# Shaping a minibinder against a Streptomyces peptide carrier protein

Target, a peptide carrier protein from Streptomyces: MSVPASVPASVPSAGPAAAQHTEHSVESLSGWLADRIALYLKRSPAEIVPSVPLAEYGLDSVAALSLCGDIEEDFDLVLEPTVAWDYPTVDALAGHLVEELRALARDAR

Starting binder, 68 residues: PTRLERELRAMIRIIERAGTSPPYRLFTSAMKEILSAYQNGVDSEEVAREKYEYIKMLFDKWYPRANQ

The two are predicted to dock like this:
């Protein structure tokens, strides 16, 4: 198990710096989400406005579930299947995911 | 009805029997979307089968006992 080196503390120790993953910021997760959502909608990621509800882009139930599954796989999280409805914009979902990842990092210590 | 249509309808019944909370309704909505797109010719049988298998896999993962 290795820790990404995008922050000076790249080693996954008990240290606080090891718990800070810059690749898991709200900004980076928003980008990841926009990319995935654009794939489902067959649109450019630039068309995904982070503050617009996902339902307004026509994200259907198949896509919402697929997104949840992709997040769980890529980030090793456990989420409710309804997460894209509970946090219905890229901004809201990214913020929730950052909190979930930070909670995981604290508990893994 | 085709085999895929029968599978989709059976799966919708299984999910509806397993629960009515929002997560279960999301899964039945997804299966109904797949069925409709297939029946209306929007999705080919191959595309509809792929979507069905993926959503079913996710449902089984989240609710392993509800599949039976």
């Amino acid at each position: 198990m290795s820790v990404p080196a995008s922050v000076p503390a790249s080693v996954p120790s008990a240290g606080p710096a090891a718990a800070q993953h810059t690749e898991h910021s709200v900004e980076s997760l928003s980008g990841w989400l926009a990319d995935r959502i654009a794939l489902y909608l067959k649109r450019s990621p630039a068309e995904i406005v982070p503050s617009v509800p996902l339902a307004e882009y026509g994200l259907d139930s198949v896509a919402a579930l697929s997104l949840c599954g992709d997040i769980e796989e890529d980030f090793d999280l456990v989420l409710e299947p309804t997460v894209a409805w509970d946090y219905p914009t890229v901004d809201a979902l990214a913020g929730h995911l950052v909190e979930e990842l930070r909670a995981l990092a604290r508990d893994a210590r | 009805p085709t085999r895929l249509e029968r599978e989709l309808r059976a799966m919708i019944r299984i999910i509806e029997r397993a629960g009515t909370s929002p997560p279960y309704r999301l899964f039945t909505s997804a299966m109904k979307e797949i069925l409709s797109a297939y029946q209306n010719g929007v999705d080919s049988e191959e595309v509809a089968r792929e979507k069905y298998e993926y959503i079913k896999m996710l449902f089984d993962k989240w609710y392993p006992r509800a599949n039976q």

The site centred on a target helix that began at Ser61, just after Asp60, exposed nonpolar Val62 and Leu65, and ran on to acidic Asp70, Glu72 and Glu73. A neighbouring target loop supplied Pro81 and Thr82. The binder covered this surface with its helices 2 and 3.

All structures and outcomes described here came from model predictions, and none from experiment. Each trial mutated the working design, the best sequence up to that point, and only improvements were carried forward.

## Around target Ser61, Val62 and Leu65

Trial 1 combined A30K and I55A. Binder Ala30 had rested against target Ser61 and Val62, and binder Ile55 against target Val62 and Leu65. Predicted binding was greatly reduced, and the variant could not be placed reliably on the target. A long, charged lysine may have crowded the interface while alanine removed nonpolar packing, but the effects could not be separated.

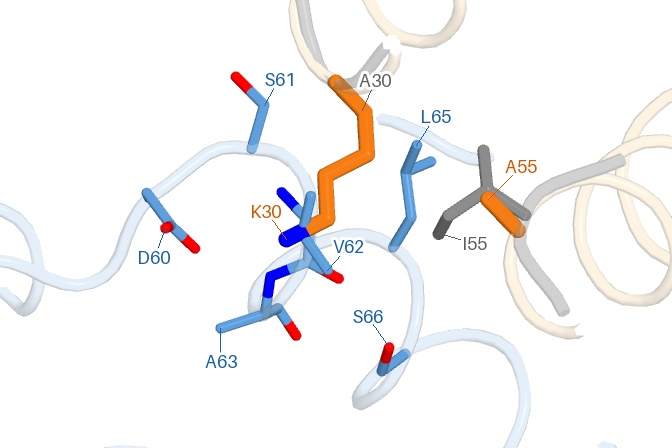
A30K and I55A laid onto the earlier pose near target Ser61, Val62 and Leu65, with old side chains gray, new ones orange and target residues blue. The close-ups each come from a single predicted structure, whose polar contacts are dashed; the discussion ignores those that don't recur across predictions.

Trial 2, L26V, shortened a binder leucine that touched target Ser61, Leu65, Thr82 and Trp85. The variant was a poorer predicted binder. Valine still met target Leu65 and Trp85 but lost Ser61 and Thr82, suggesting that it lacked the reach to fill this space.

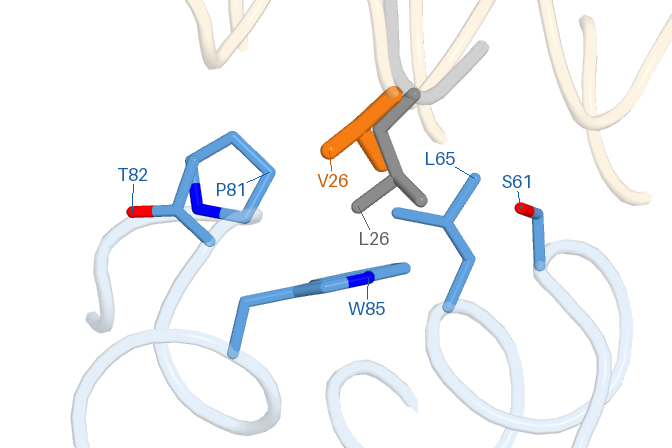
L26V among target Ser61, Leu65, Thr82 and Trp85.

Trial 3 made E33D, I34K and Y54N. Binder Glu33 had hydrogen-bonded to target Ser61 and to the backbone of Ser61 and Val62. Binder Ile34 had touched target Val62, while binder Tyr54 lay on target Ser66 and hydrogen-bonded to Asp70. The result was a far poorer predicted binder, with no dependable arrangement of the complex. Shortening the hydrogen-bonding side chains or placing a charge beside a valine could each have contributed.

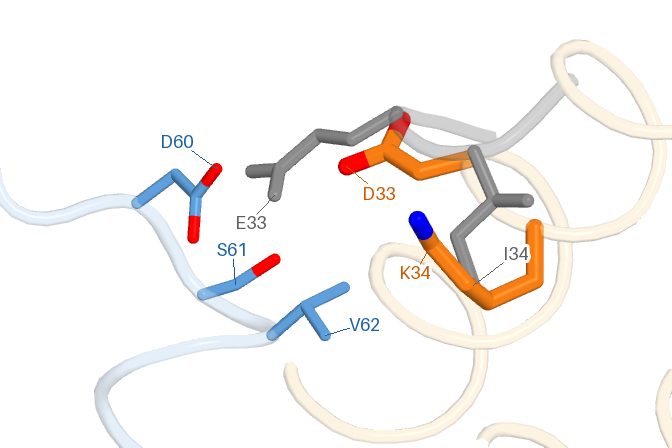
E33D and I34K beside target Asp60, Ser61 and Val62.

In trial 4, A30G removed the binder methyl group lying against target Ser61 and Val62. Predicted binding was essentially unchanged, so alanine stayed. Glycine only grazed those residues, and binder Trp62 lost its hydrogen bond to target Glu72. The methyl apparently contributed little.

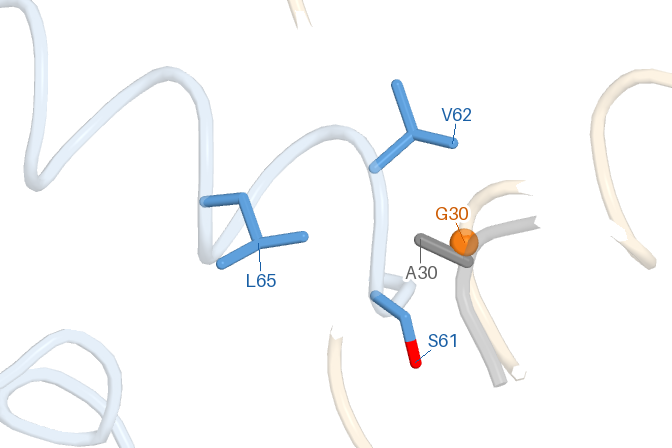
A30G facing target Ser61, Val62 and Leu65.

Trial 5, E33R, reversed the charge of binder Glu33, which sat near the like-charged target Asp60 while bonding to Ser61 and Val62. Predicted binding was reduced. Arginine leaned on target Asp60 but made none of glutamate's hydrogen bonds, and a new bond from the binder's Ala30 backbone to target Ser61 did not compensate. The first turn of a helix exposes backbone NH groups that a carboxylate can cap, and this benefit probably outweighed the nearby repulsion.

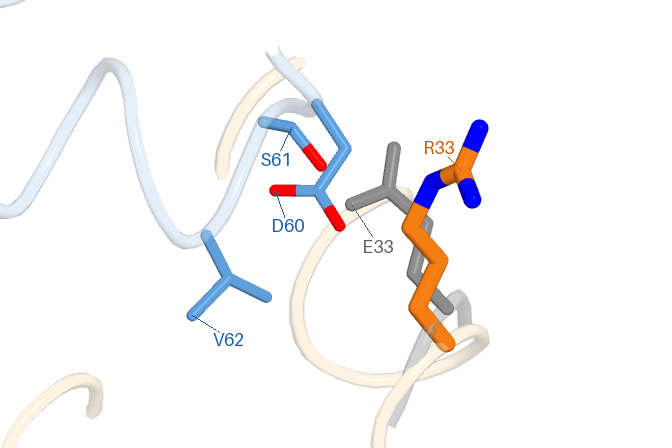
E33R next to target Asp60, Ser61 and Val62.

Trial 6, L26E, put an acid where binder Leu26 had met target Ser61, Leu65, Thr82 and Trp85. This gave a poorer predicted binder. Glutamate hydrogen-bonded to target Ser61 and still touched Trp85, but left Leu65 and Thr82. The new bond likely could not repay the lost packing and the cost of partly burying a charge.

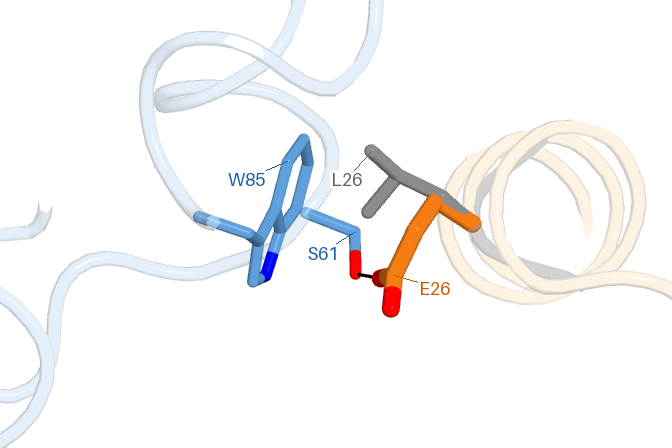
L26E near target Ser61 and Trp85, with the old binder laid onto the new pose.

## Helix 3 and the target's acidic patch

Trial 7 paired Y54R with K61R. Binder Tyr54 had contacted target Ser66 and Asp70, and binder Lys61 had formed a salt bridge with target Glu72. Predicted binding improved, and the variant became the working design. Binder Arg54 formed salt bridges with target Asp70 and Glu73, and binder Arg61 with target Glu72 and Glu73. Arginine's broad, positively charged tip can span neighbouring carboxylates, which plausibly suited this cluster, although the trial did not divide the credit.

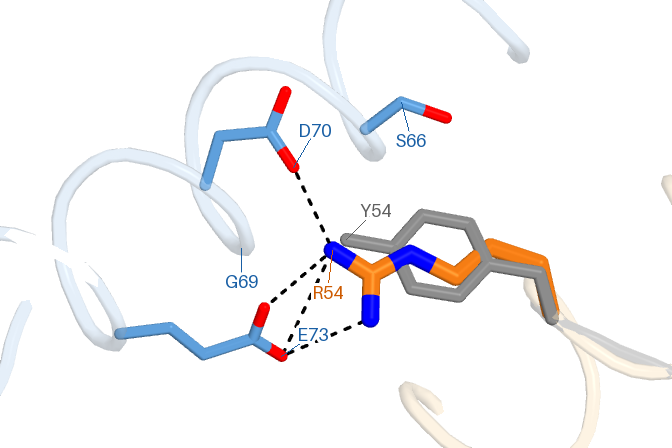
Y54R near target Ser66, Asp70 and Glu73, with the old binder laid onto the new pose.

Trial 8 introduced E16K, T20S and W62F. Binder Glu16 and Thr20 had no persistent target contacts. Binder Trp62 had lain against target Cys68, Glu72 and Pro81, hydrogen-bonding to Glu72 and the Leu79 backbone. The variant was a better predicted binder, and all three mutations were kept. Phenylalanine preserved the packing without the hydrogen bonds, and the other new residues made no lasting contact. The contacts did not explain the gain.

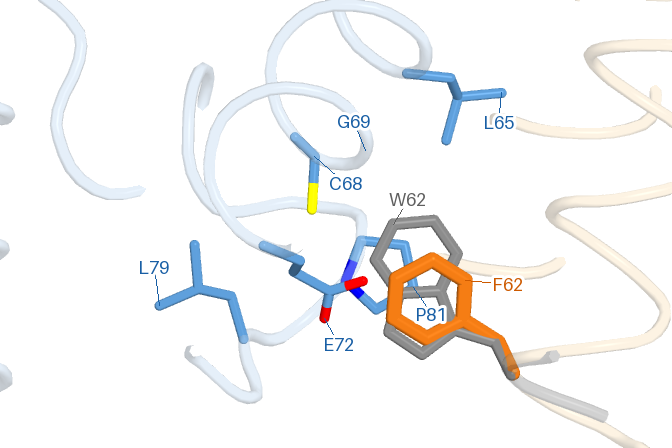
W62F among target Cys68, Glu72, Leu79 and Pro81.

Trial 9 made K51T and R54Q. Binder Lys51 had no regular partner on the target, whereas binder Arg54 bridged target Asp70 and Glu73. Predicted binding was sharply reduced. The threonine only brushed target Val62, and the glutamine target Ser66 and Asp70. Binder Glu33 gained packing on target Val62, but binder Arg61 lost its bridge to target Glu73, and binder Phe62 left target Cys68 and Glu72. Removing positive charge probably loosened helix 3, with either mutation possibly contributing.

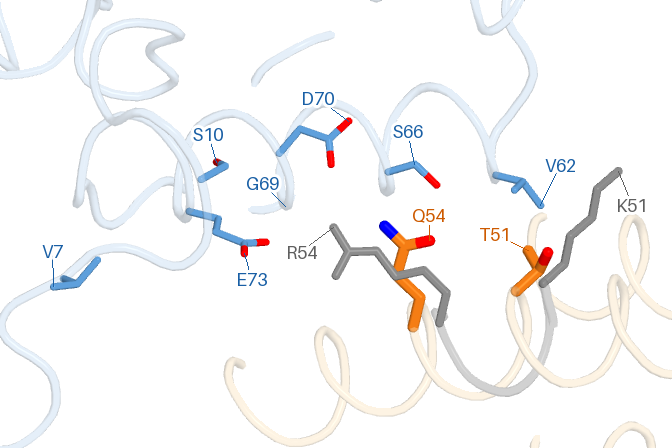
R54Q and K51T with target Val62, Ser66, Asp70 and Glu73.

Trial 10, R54Y, restored tyrosine in place of the binder arginine paired with target Asp70 and Glu73. A poorer predicted binder resulted. Tyrosine touched only target Ser66. Because binder Arg61 remained, this trial isolated position 54 and suggested that its salt bridges mattered in their own right.

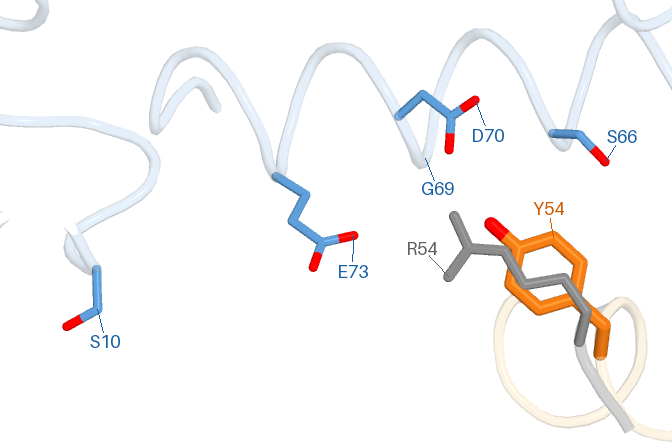
R54Y opposite target Ser66, Asp70 and Glu73.

## Target Leu65, Pro81 and the interface margins

Trial 11, F27D, replaced the binder ring that lay against target Leu65 and Pro81. Predicted binding was greatly reduced, and no trustworthy pose emerged. Aspartate, short and charged, was presumably ill suited to covering these nonpolar side chains.

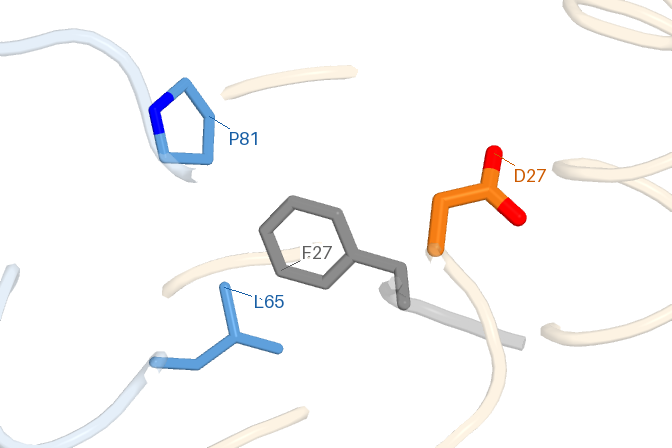
F27D laid onto the earlier pose beside target Leu65 and Pro81.

Trial 12 combined P22E and F27W. Binder Pro22 had grazed target Thr82, while binder Phe27 covered target Leu65 and Pro81. The variant was a poorer predicted binder. Tryptophan kept the ring's partners, and glutamate found no steady one. Elsewhere, binder Pro23, Leu26 and Ile55 lost contact with target Thr82, Ser61 and Leu65, respectively. The larger ring may have displaced its neighbours, or losing proline may have altered helix 2.

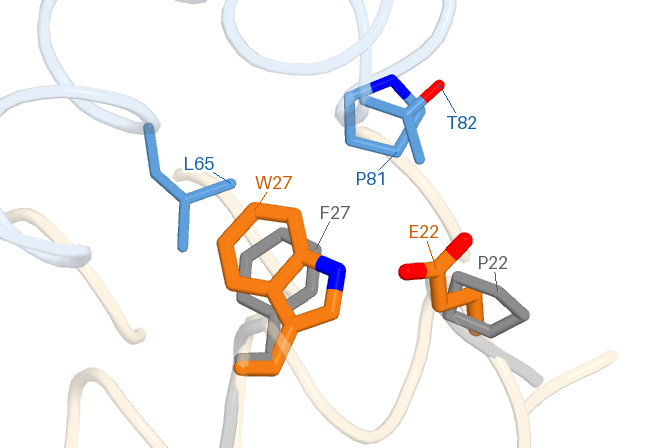
F27W and P22E near target Leu65, Pro81 and Thr82.

In trial 13, E50S changed a glutamate in binder helix 3 that had no sustained target contact. Predicted binding was about the same, and the mutation was not kept. Serine did not engage the target either, consistent with a position outside the interface.

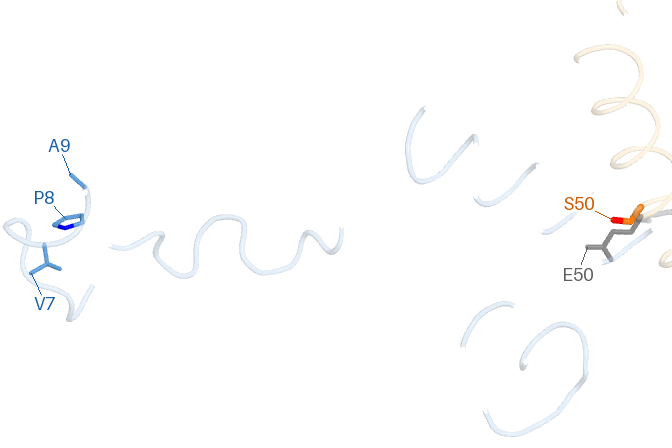
E50S with target Val7, Pro8 and Ala9.

Trial 14 joined F27D with R61K. Binder Phe27 had covered target Leu65 and Pro81, and binder Arg61 had bridged target Glu72 and Glu73. This was a far poorer predicted binder, and its placement was uncertain. Since F27D alone had done likewise, the trial revealed little about the lysine.

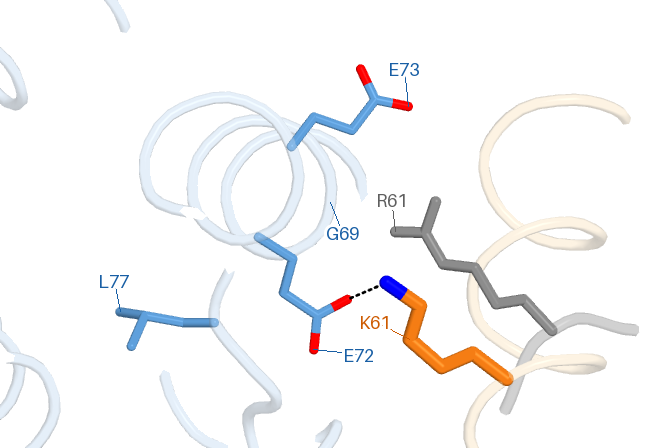
R61K beside target Glu72 and Glu73.

Trial 15, F27Y, added a hydroxyl to the binder ring resting on target Leu65 and Pro81. Predicted binding was improved, and tyrosine entered the working design. The ring kept the same partners. Binder Ser29 gained a hydrogen bond to target Ser61 and binder Arg65 reached target Val78, while binder Phe62 left target Cys68 and Glu72. The hydroxyl showed no bond of its own to the target, so the benefit may have come from a subtle resettling of the interface.

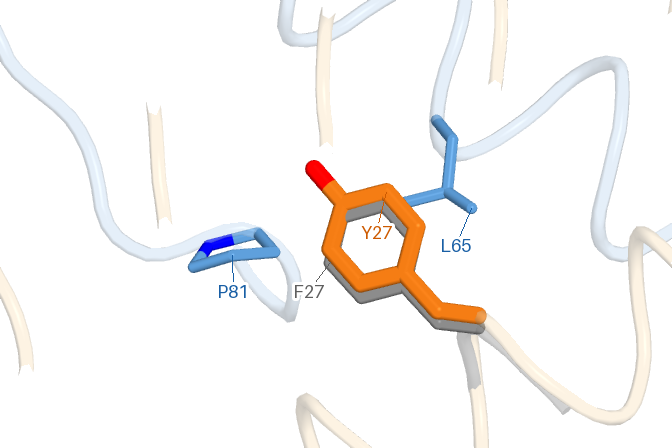
F27Y against target Leu65 and Pro81.

## The target's helix tip and surrounding contacts

Trial 16 made Y27M, E33W and R65M. Binder Tyr27 had covered target Leu65 and Pro81, binder Glu33 had bonded to target Ser61 and Val62, and binder Arg65 had touched target Val78. Predicted binding was strongly reduced, leaving no reliable complex to inspect. Tryptophan could not accept hydrogen bonds as glutamate had, a plausible cause, though either methionine may have shared the blame.

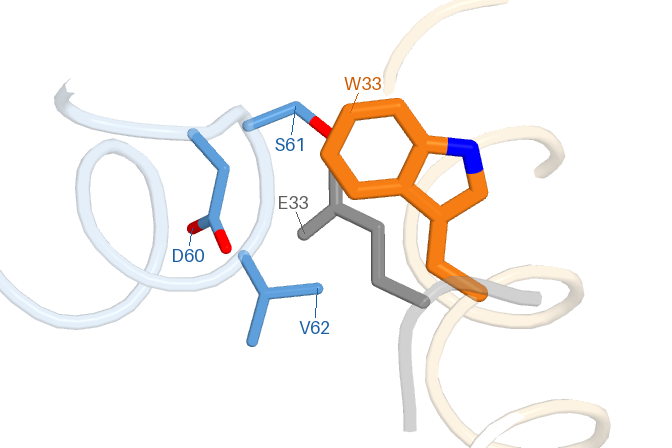
E33W near target Asp60, Ser61 and Val62.

Trial 17 combined E33F, R54Q and F62V. Binder Glu33 had engaged target Ser61 and Val62, binder Arg54 had bridged target Asp70 and Glu73, and binder Phe62 had touched target Pro81. The variant was a much poorer predicted binder and could not be positioned with confidence. The mutations probably weakened hydrogen bonding, charge pairing and packing together, and none could be singled out.

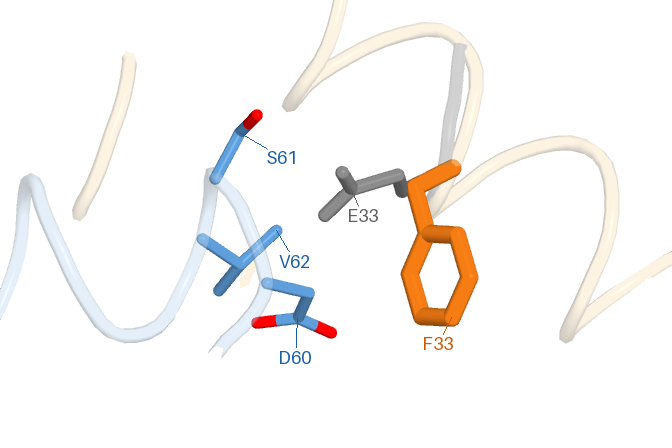
E33F laid onto the earlier pose by target Asp60, Ser61 and Val62.

## The interface as a whole

The best design came from trial 15 and carried E16K, T20S, F27Y, Y54R, K61R and W62F. It was a far better predicted binder than the start, with a confidently modelled interface.

Final sequence: PTRLERELRAMIRIIKRAGSSPPYRLYTSAMKEILSAYQNGVDSEEVAREKYERIKMLFDRFYPRANQ

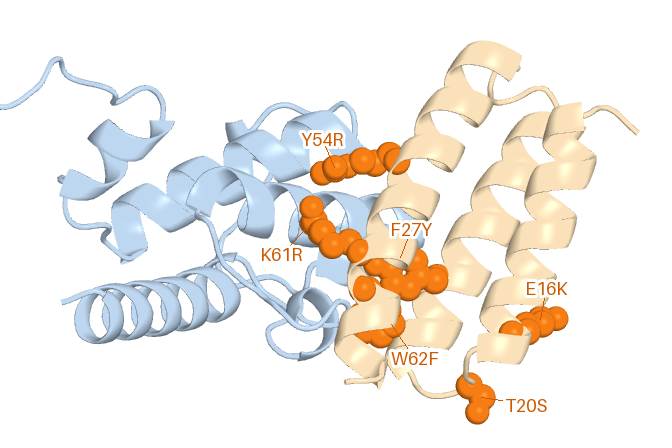
The whole final complex, with the target pale blue, the binder pale orange and side chains that differ from the start as orange spheres.

Over target Leu65 and Pro81, the predictions favored well-fitted nonpolar packing. At binder position 26 they preferred leucine to valine or glutamate. At 27 they preferred tyrosine to phenylalanine and strongly disfavored aspartate, while tryptophan was tried only alongside another mutation. Binder Pro23, Ile34, Ile55, Leu58 and Phe62 extended the nonpolar face, though none was tested alone.

At the tip of the target helix, the predictions favored binder Glu33 as a hydrogen-bond acceptor despite nearby target Asp60, and tolerated either small residue, alanine or glycine, at binder position 30. Opposite target Asp70, Glu72 and Glu73, they favored arginines at binder positions 54 and 61, with direct evidence only for 54. They argued against putting charge into the nonpolar centre, removing positive charge from the face meeting the acidic patch, and trading backbone hydrogen bonds for a seemingly better charge match.